# Changes to a nanobody directed at an archaeal protein tyrosine phosphatase

Target, a protein tyrosine phosphatase from Archaea: MVKRILFVCSGNIHRSPTAAKMFKDRKGFEVRSAGTSFGVLNPVGAELIRWADKIFVMEEEHREIIVRRYPEAALKITVLGIEDNYYRDDPQLKAILKEKLESYFNSQ

Starting nanobody, numbered sequentially along the chain: QLQLVESGGGLVQAGGSMRLSCAASGSVSNVAMGWHRQAPGKQRELVAAIYGGIIYYDDSVKGRFTISRDNTKNTVYLQMNSLKVEDTAVYYCARENHNSADSLYWGQGTQVTVSS

The two are predicted to dock like this:
Amino acid sequence: MVKRILFVCSGNIHRSPTAAKMFKDRKGFEVRSAGTSFGVLNPVGAELIRWADKIFVMEEEHREIIVRRYPEAALKITVLGIEDNYYRDDPQLKAILKEKLESYFNSQ
Amino acid sequence: QLQLVESGGGLVQAGGSMRLSCAASGSVSNVAMGWHRQAPGKQRELVAAIYGGIIYYDDSVKGRFTISRDNTKNTVYLQMNSLKVEDTAVYYCARENHNSADSLYWGQGTQVTVSS
Repeated sequence: MVKRILFVCSGNIHRSPTAAKMFKDRKGFEVRSAGTSFGVLNPVGAELIRWADKIFVMEEEHREIIVRRYPEAALKITVLGIEDNYYRDDPQLKAILKEKLESYFNSQ
Repeated sequence: QLQLVESGGGLVQAGGSMRLSCAASGSVSNVAMGWHRQAPGKQRELVAAIYGGIIYYDDSVKGRFTISRDNTKNTVYLQMNSLKVEDTAVYYCARENHNSADSLYWGQGTQVTVSS
């Protein structure tokens, strides 16, 4: 019924928290963010991977890191192709996220 | 349009073996591929996945099922041994989808029925 969505970037500072914030109130979804780097606020781990029904990662390297350790996630991941060029809540980042994800979150 | 076509399903006695094939209309190398199953009245569940050299098995099939890939034939296989009645399901081949918000490409499914 509720789809659980995880957004992942490296630092969990800019890209993934922006995405999570944008979509956190969408009906039918529960949204979290995480990072692949050491020492981040919400590190990617077994609990979050199990919790997620769908994982959006910003770059291919994030997929490679996740699948190496959590092979069960291989078919849950979509790579958005969003570079580390934006600050948190950057209007350009929000526009890109909306273009890539609006139809997905509106399909519910 | 990517197409996935499963084959090899049917009726088999408990303890028996069966091999499923999934022929893709495009390359299966360097992409995530896998098998899901859906039993009557249950949610579709991941059974096995392959991505590069990395393989995943659900605990319920580990040691009995083997996923493999033939990149020259663009085909993924599921070898199912020591089949149990609870393995009865429609088996679906799945492939990652490169379009941003789409989930997976799915085949039409092939029925596997395990009789006691």

All structures and effects on binding were computed, and none was measured by experiment.

## CDR side chains facing target residues 71 to 75

The A32V change enlarged the binder's Ala32, a CDR1 residue that rested against target Ala74 and Leu75. It was predicted to make the binder far less sticky toward the target than the starting design. The mutant could not be placed reliably, so its contacts were unknown. The branched valine was probably too bulky for a space that accommodated a methyl group.

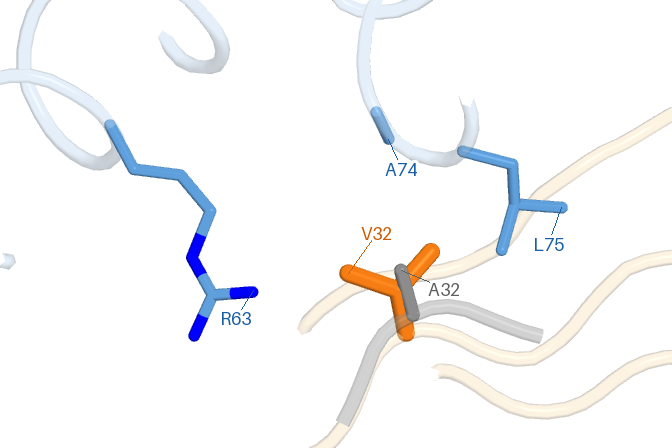
A32V beside target Arg63, Ala74 and Leu75, with the old side chain in gray, the new one in orange and target residues in blue. Here and below, any dashes link polar atoms that lie close in one sampled model; the text goes by what most predictions agree on, which may be fewer bonds.

In CDR3, L104E put a carboxylate in place of the binder's Leu104, which lay against target Leu75. This form was predicted to perform worse than the running best, still the starting design. Glu104 only grazed target Lys54 and Leu75, and the binder's Ala32 lost its contact with Leu75. New contacts elsewhere, with target Arg63, Glu64 and Val79, apparently did not make up for the reduced nonpolar cover of that leucine.

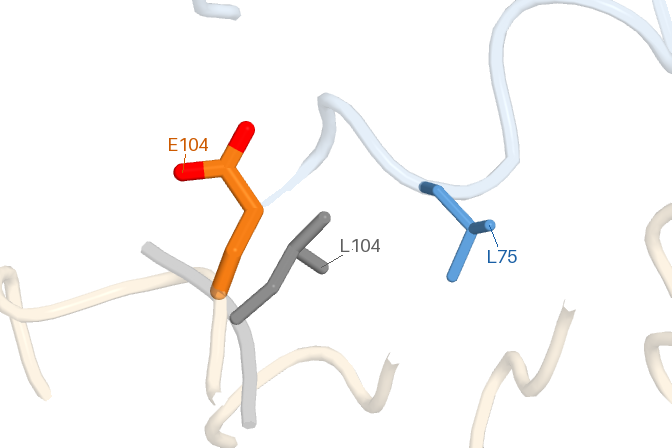
L104E beside target Leu75.

The Y56N change shortened Tyr56 of CDR2, whose ring lay on target Pro71 and Glu72. In models of the complex, the mutant bound far less favorably than the running best. No dependable arrangement of the two proteins emerged. Aromatic rings often stack well on proline, and a small amide probably could not replace that surface.

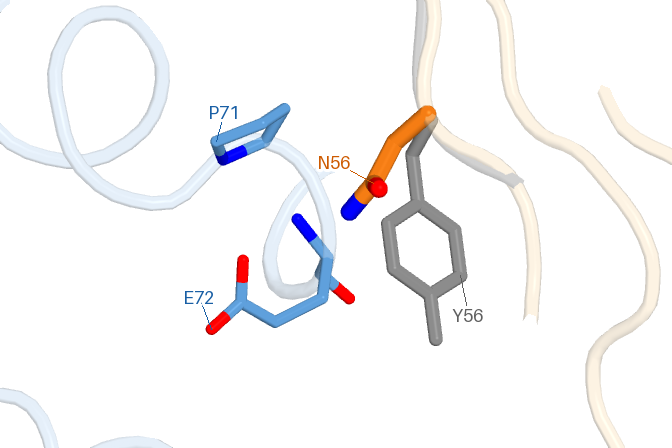
Y56N laid onto the earlier design's pose, with target Pro71 and Glu72.

With L104W, the binder leucine touching target Leu75 became a large aromatic residue. Predicted binding suffered greatly relative to the running best. The docking was too uncertain to assign contacts. Taken with L104E, this suggested that the site needed a side chain both nonpolar and moderate in size.

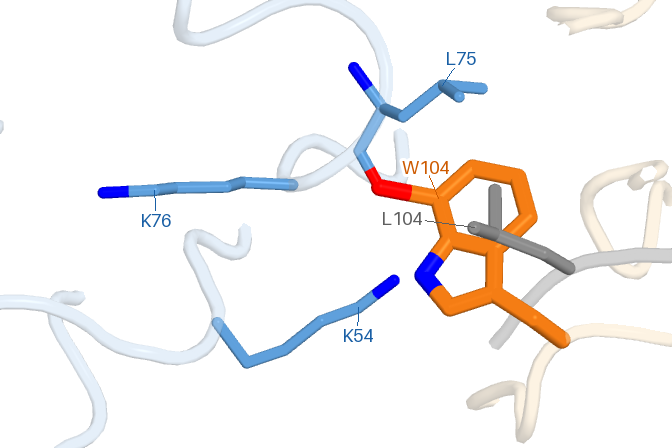
L104W beside target Lys54, Leu75 and Lys76.

## The CDR3 loop

The E96D change removed one methylene from the binder's Glu96, which formed a salt bridge with target Arg63. Computed binding held at about the level of the running best, and the change was not kept. Asp96 made the same salt bridge, while binder Tyr51 added a contact with target Glu64. The long, flexible arginine could presumably reach either acid.

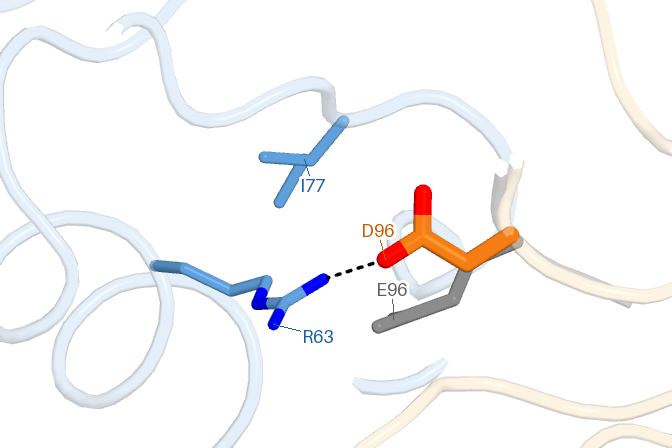
E96D beside target Arg63 and Ile77.

The S103T change added a methyl group to the binder's Ser103, which only brushed target Lys54. It left the binder about as sticky as the running best in the prediction, and serine was retained. Thr103 had no consistent target contact, so the methyl probably had little to act on.

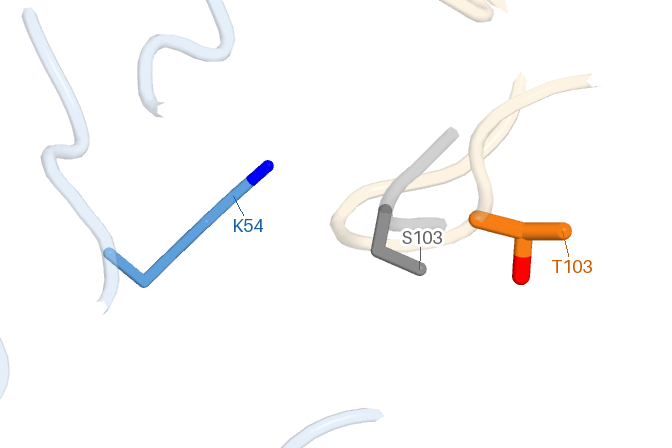
S103T beside target Lys54.

In the N99S mutant, a smaller polar residue replaced the binder's Asn99, which had no stable partner on the target. This form was predicted to perform on a par with the running best and was not adopted. Ser99 likewise found no partner, as might be expected for a position outside the contact surface.

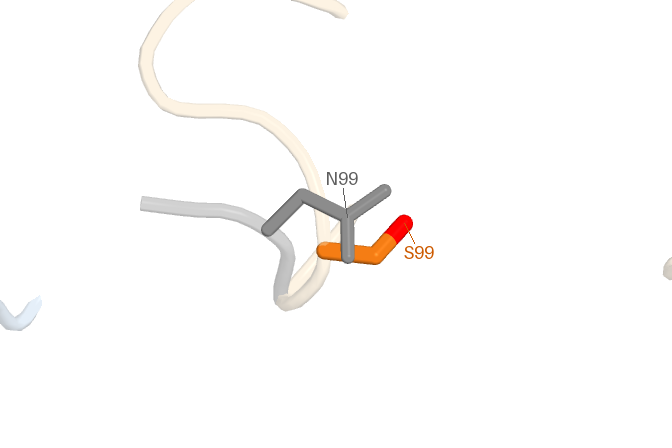
N99S, with no target residue near enough to be drawn.

The A101L change extended the binder's Ala101, which touched target Tyr104. In the modelled complex, the mutant bound more favorably than the running best, and it was carried forward in its place. The new leucine nestled against target Phe56, Leu101 and Tyr104 and made backbone hydrogen bonds to target Lys54 and Thr78. Its neighbor, binder Asp102, gained a salt bridge with target Lys3. Leucine probably filled a hydrophobic patch that alanine could scarcely reach, holding the loop where these polar contacts could form.

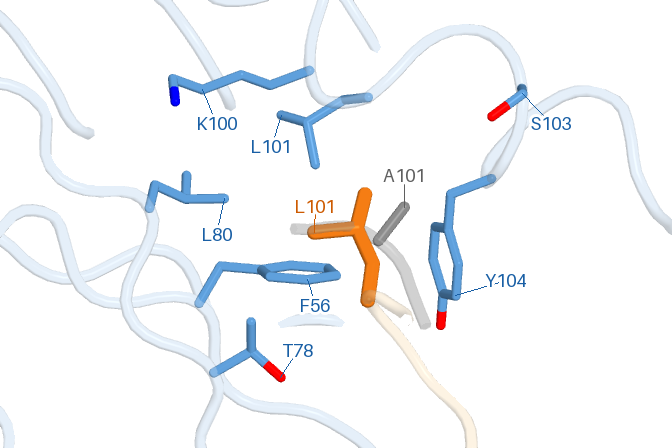
A101L among target Phe56, Thr78, Leu80, Leu101 and Tyr104.

## The aromatic, aliphatic and charged contacts

On the A101L background, Y56I exchanged the binder's ring on target Pro71 and Glu72 for a branched aliphatic chain. Predicted binding fell far below that of the running best. The mutant had no well-defined placement on the target. Hydrophobicity alone seemed insufficient here, and the flat shape of the ring probably mattered.

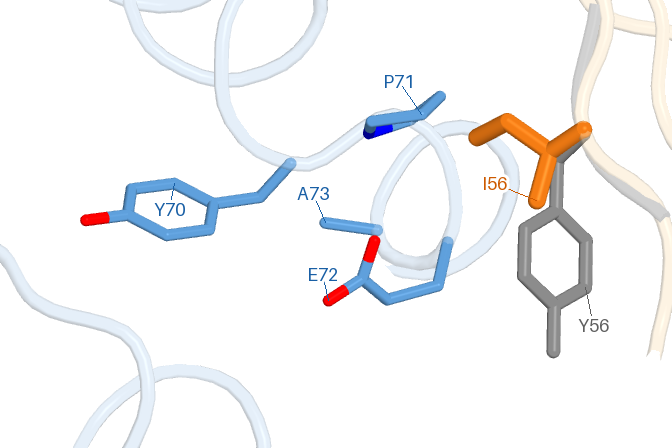
Y56I laid onto the earlier design's pose, with target Tyr70, Pro71, Glu72 and Ala73.

The L101M change gave the binder a longer, unbranched side chain where leucine had contacted target Phe56, Leu101 and Tyr104. The computed consequence was weaker binding than that of the running best. Met101 merely skimmed target Tyr104, and the backbone hydrogen bonds to target Lys54 and Thr78 were gone. Although also nonpolar, the more flexible methionine may have lacked the shape needed to seat the loop.

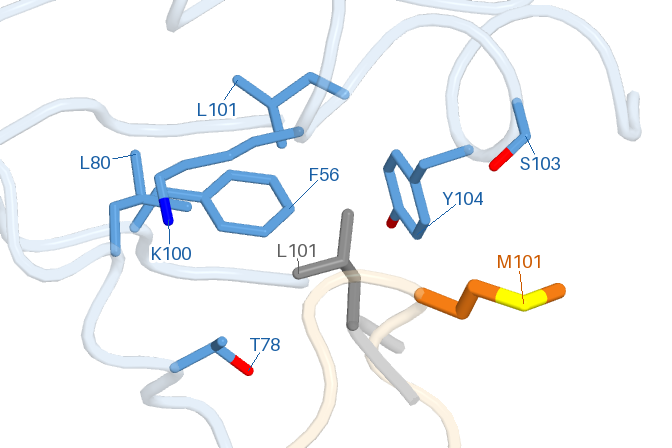
L101M among target Phe56, Thr78, Leu80, Leu101 and Tyr104.

The Y56R change placed a positive charge where the binder's tyrosine met target Pro71 and Glu72. It was predicted to render the binder far less sticky than the running best. No trustworthy geometry was obtained, and thus no evidence of a salt bridge with Glu72. A flexible, charged chain was apparently a poor substitute for a ring, even beside an acidic residue.

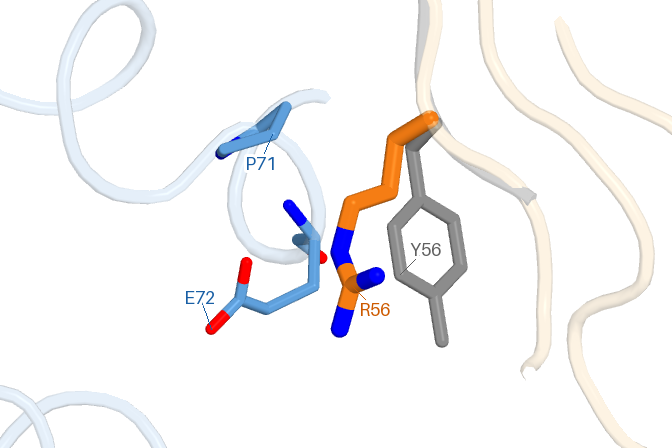
Y56R laid onto the earlier design's pose, with target Pro71 and Glu72.

The E96Q change preserved the length of the binder's Glu96 but removed the charge that paired with target Arg63. This form was predicted to perform far worse than the running best. Gln96 hydrogen bonded to Arg63 and to the backbone of target Ile77, and binder Leu46 gained a contact with target Glu72. However, the salt bridge disappeared, as did a hydrogen bond from binder Tyr51 to Arg63. Since aspartate had been tolerated, charge seemed to matter more than length.

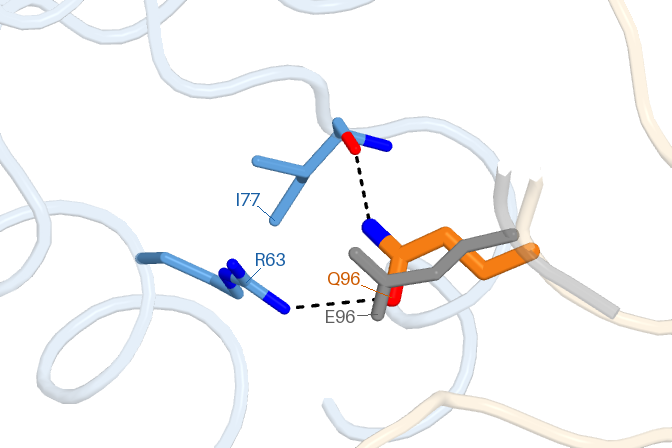
E96Q beside target Arg63 and Ile77.

In CDR1, G34L added a nonpolar side chain at Gly34, which made only glancing contact with target Leu75. In models of the complex, the mutant bound far less favorably than the running best. Its position on the target was unresolved. Leucine may have occupied room needed by target Leu75, or disturbed the nanobody's own packing.

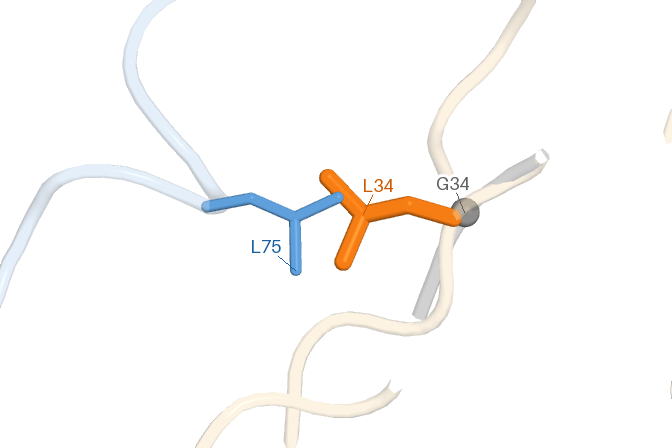
G34L laid onto the earlier design's pose, with target Leu75.

The Y51A change truncated Tyr51 of CDR2, which hydrogen bonded to target Glu60 and Arg63 and leaned on Arg63 and Val67. Predicted binding suffered severely compared with the running best. The modelling gave no credible complex. Alanine offered neither a ring nor a hydroxyl, so it probably gave up packing and hydrogen bonding together.

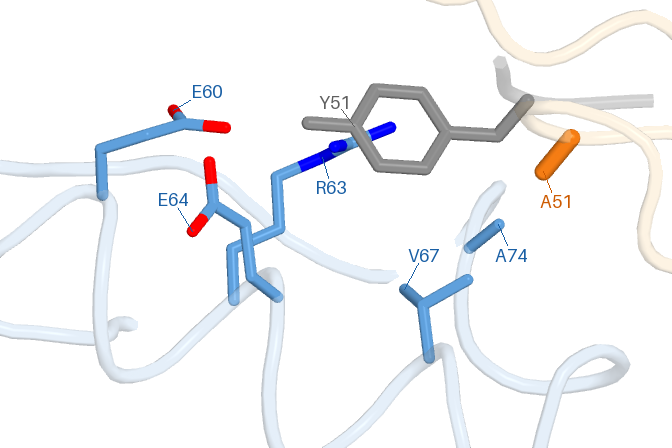
Y51A among target Glu60, Arg63, Glu64, Val67 and Ala74.

The L101N change substituted a polar residue of similar size for the binder leucine seated on target Phe56, Leu101 and Tyr104. Computed binding worsened relative to the running best. Asn101 hydrogen bonded to target Ser103, and binder Ser100 to the backbone of target Lys100, but the leucine's packing and backbone hydrogen bonds were lost. The new bonds apparently did not compensate for vacating the hydrophobic patch.

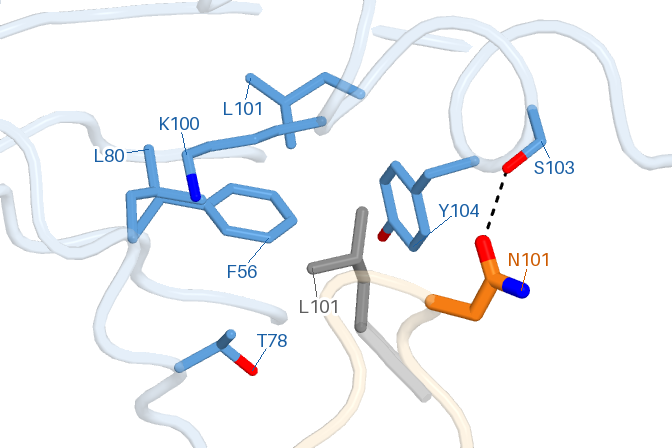
L101N among target Phe56, Lys100, Leu101, Ser103 and Tyr104.

## Loop positions in and around the contact surface

In CDR3, H98T replaced His98, which had no persistent target contact, with a smaller, β-branched residue. The change was predicted to make the binder stickier, and this mutant, carrying A101L as well, became the running best. Thr98 had no persistent contact either, but binder Asp102 gained packing and a salt bridge with target Lys54, plus a hydrogen bond to target Tyr104. The effect was probably indirect, through the conformation of the loop.

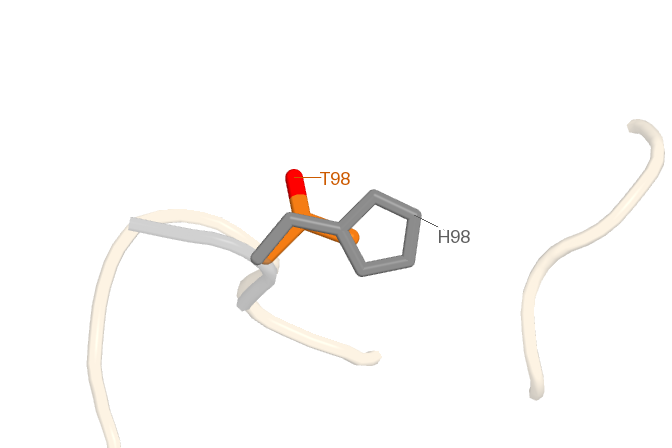
H98T, with no target residue near enough to be drawn.

The Y56H change substituted a smaller, more polar ring for the binder tyrosine on target Pro71 and Glu72. This form was predicted to perform worse than the running best. His56 still touched both residues, so the contacts alone did not explain the loss. The penalty was milder than those of asparagine, isoleucine and arginine on earlier backgrounds, suggesting that a small ring partly reproduced the packing of tyrosine.

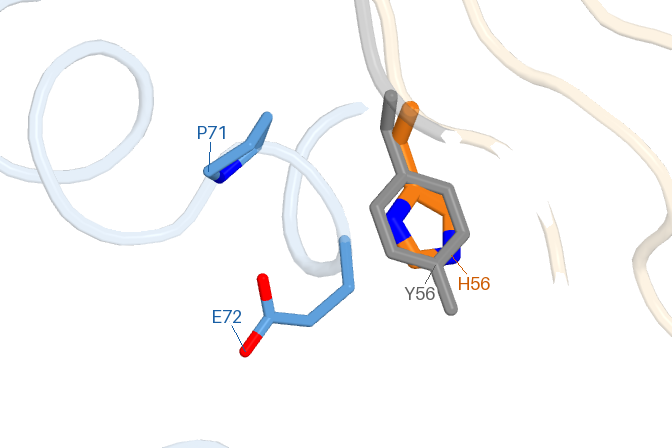
Y56H beside target Pro71 and Glu72.

The E96Q change was also made in the design carrying Thr98, again neutralizing the binder's partner for target Arg63. In the modelled complex, the mutant bound far less favorably than the running best. Gln96 made a hydrogen bond to Arg63 in place of the salt bridge, and binder Asp102 lost its contacts with target Lys54 and its hydrogen bond to target Tyr104. The charge pair may therefore have helped position the rest of CDR3.

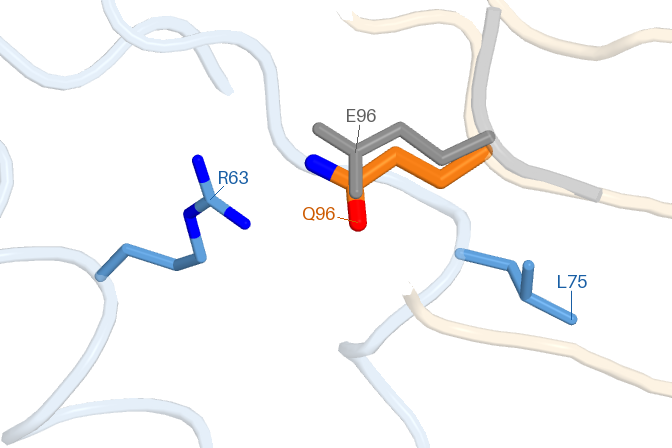
E96Q beside target Arg63 and Leu75.

The V28I change slightly enlarged Val28 of CDR1, which did not regularly engage the target. Predicted binding was essentially unaffected, and the running best was retained. Ile28 also made no regular contact, which probably explained the tolerance.

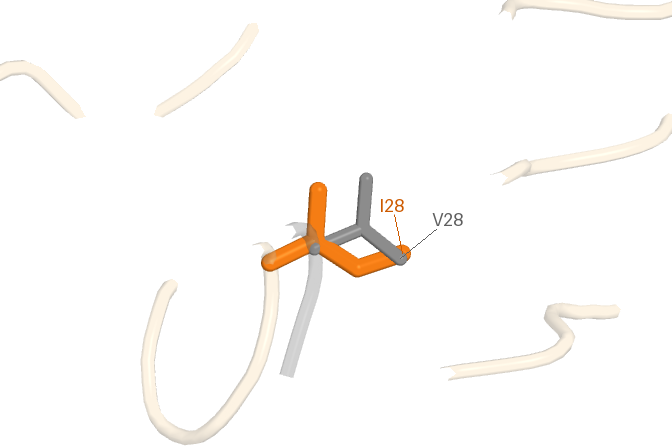
V28I, with no target residue near enough to be drawn.

## The interface as a whole

The best design overall combined A101L and H98T. It was predicted to bind far better than the starting nanobody, and its interface was modelled with confidence.

Its sequence was: QLQLVESGGGLVQAGGSMRLSCAASGSVSNVAMGWHRQAPGKQRELVAAIYGGIIYYDDSVKGRFTISRDNTKNTVYLQMNSLKVEDTAVYYCARENTNSLDSLYWGQGTQVTVSS

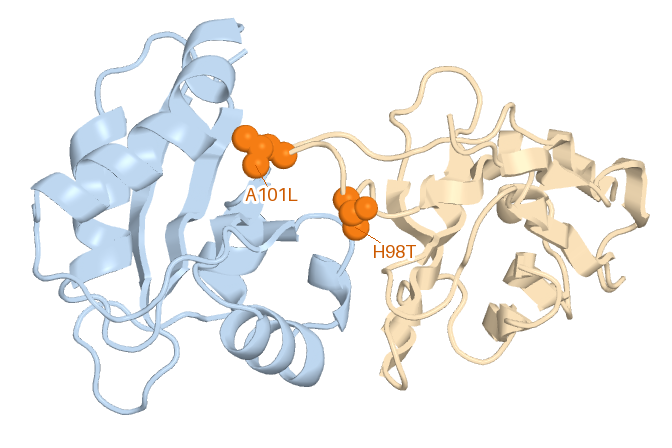
The whole final complex, with the target in pale blue, the binder in pale orange and the side chains changed by A101L and H98T as orange spheres.

The predictions favored a binder with an acid at position 96, either glutamate or aspartate, opposite target Arg63. They favored tyrosine at binder position 51, against target Glu60, Arg63 and Val67, and at position 56, over target Pro71 and Glu72. Binder Ile54 also touched target Val67 and Pro71 but was never varied. Around target Leu75, the preferred binder residues were the small Ala32 and Gly34 and the medium-sized, nonpolar Leu104.

At binder position 101, leucine suited the patch of target Phe56, Leu101 and Tyr104 better than alanine, methionine or asparagine did. With threonine at position 98, the binder's Asp102 paired with target Lys54 as well as Lys3, although that acid was not itself tested. Conservative changes at binder positions 28, 99 and 103 made little predicted difference. The predictions disfavored neutralizing position 96, replacing either tyrosine, adding bulk at 32 or 34, and placing an acid or a large ring at 104.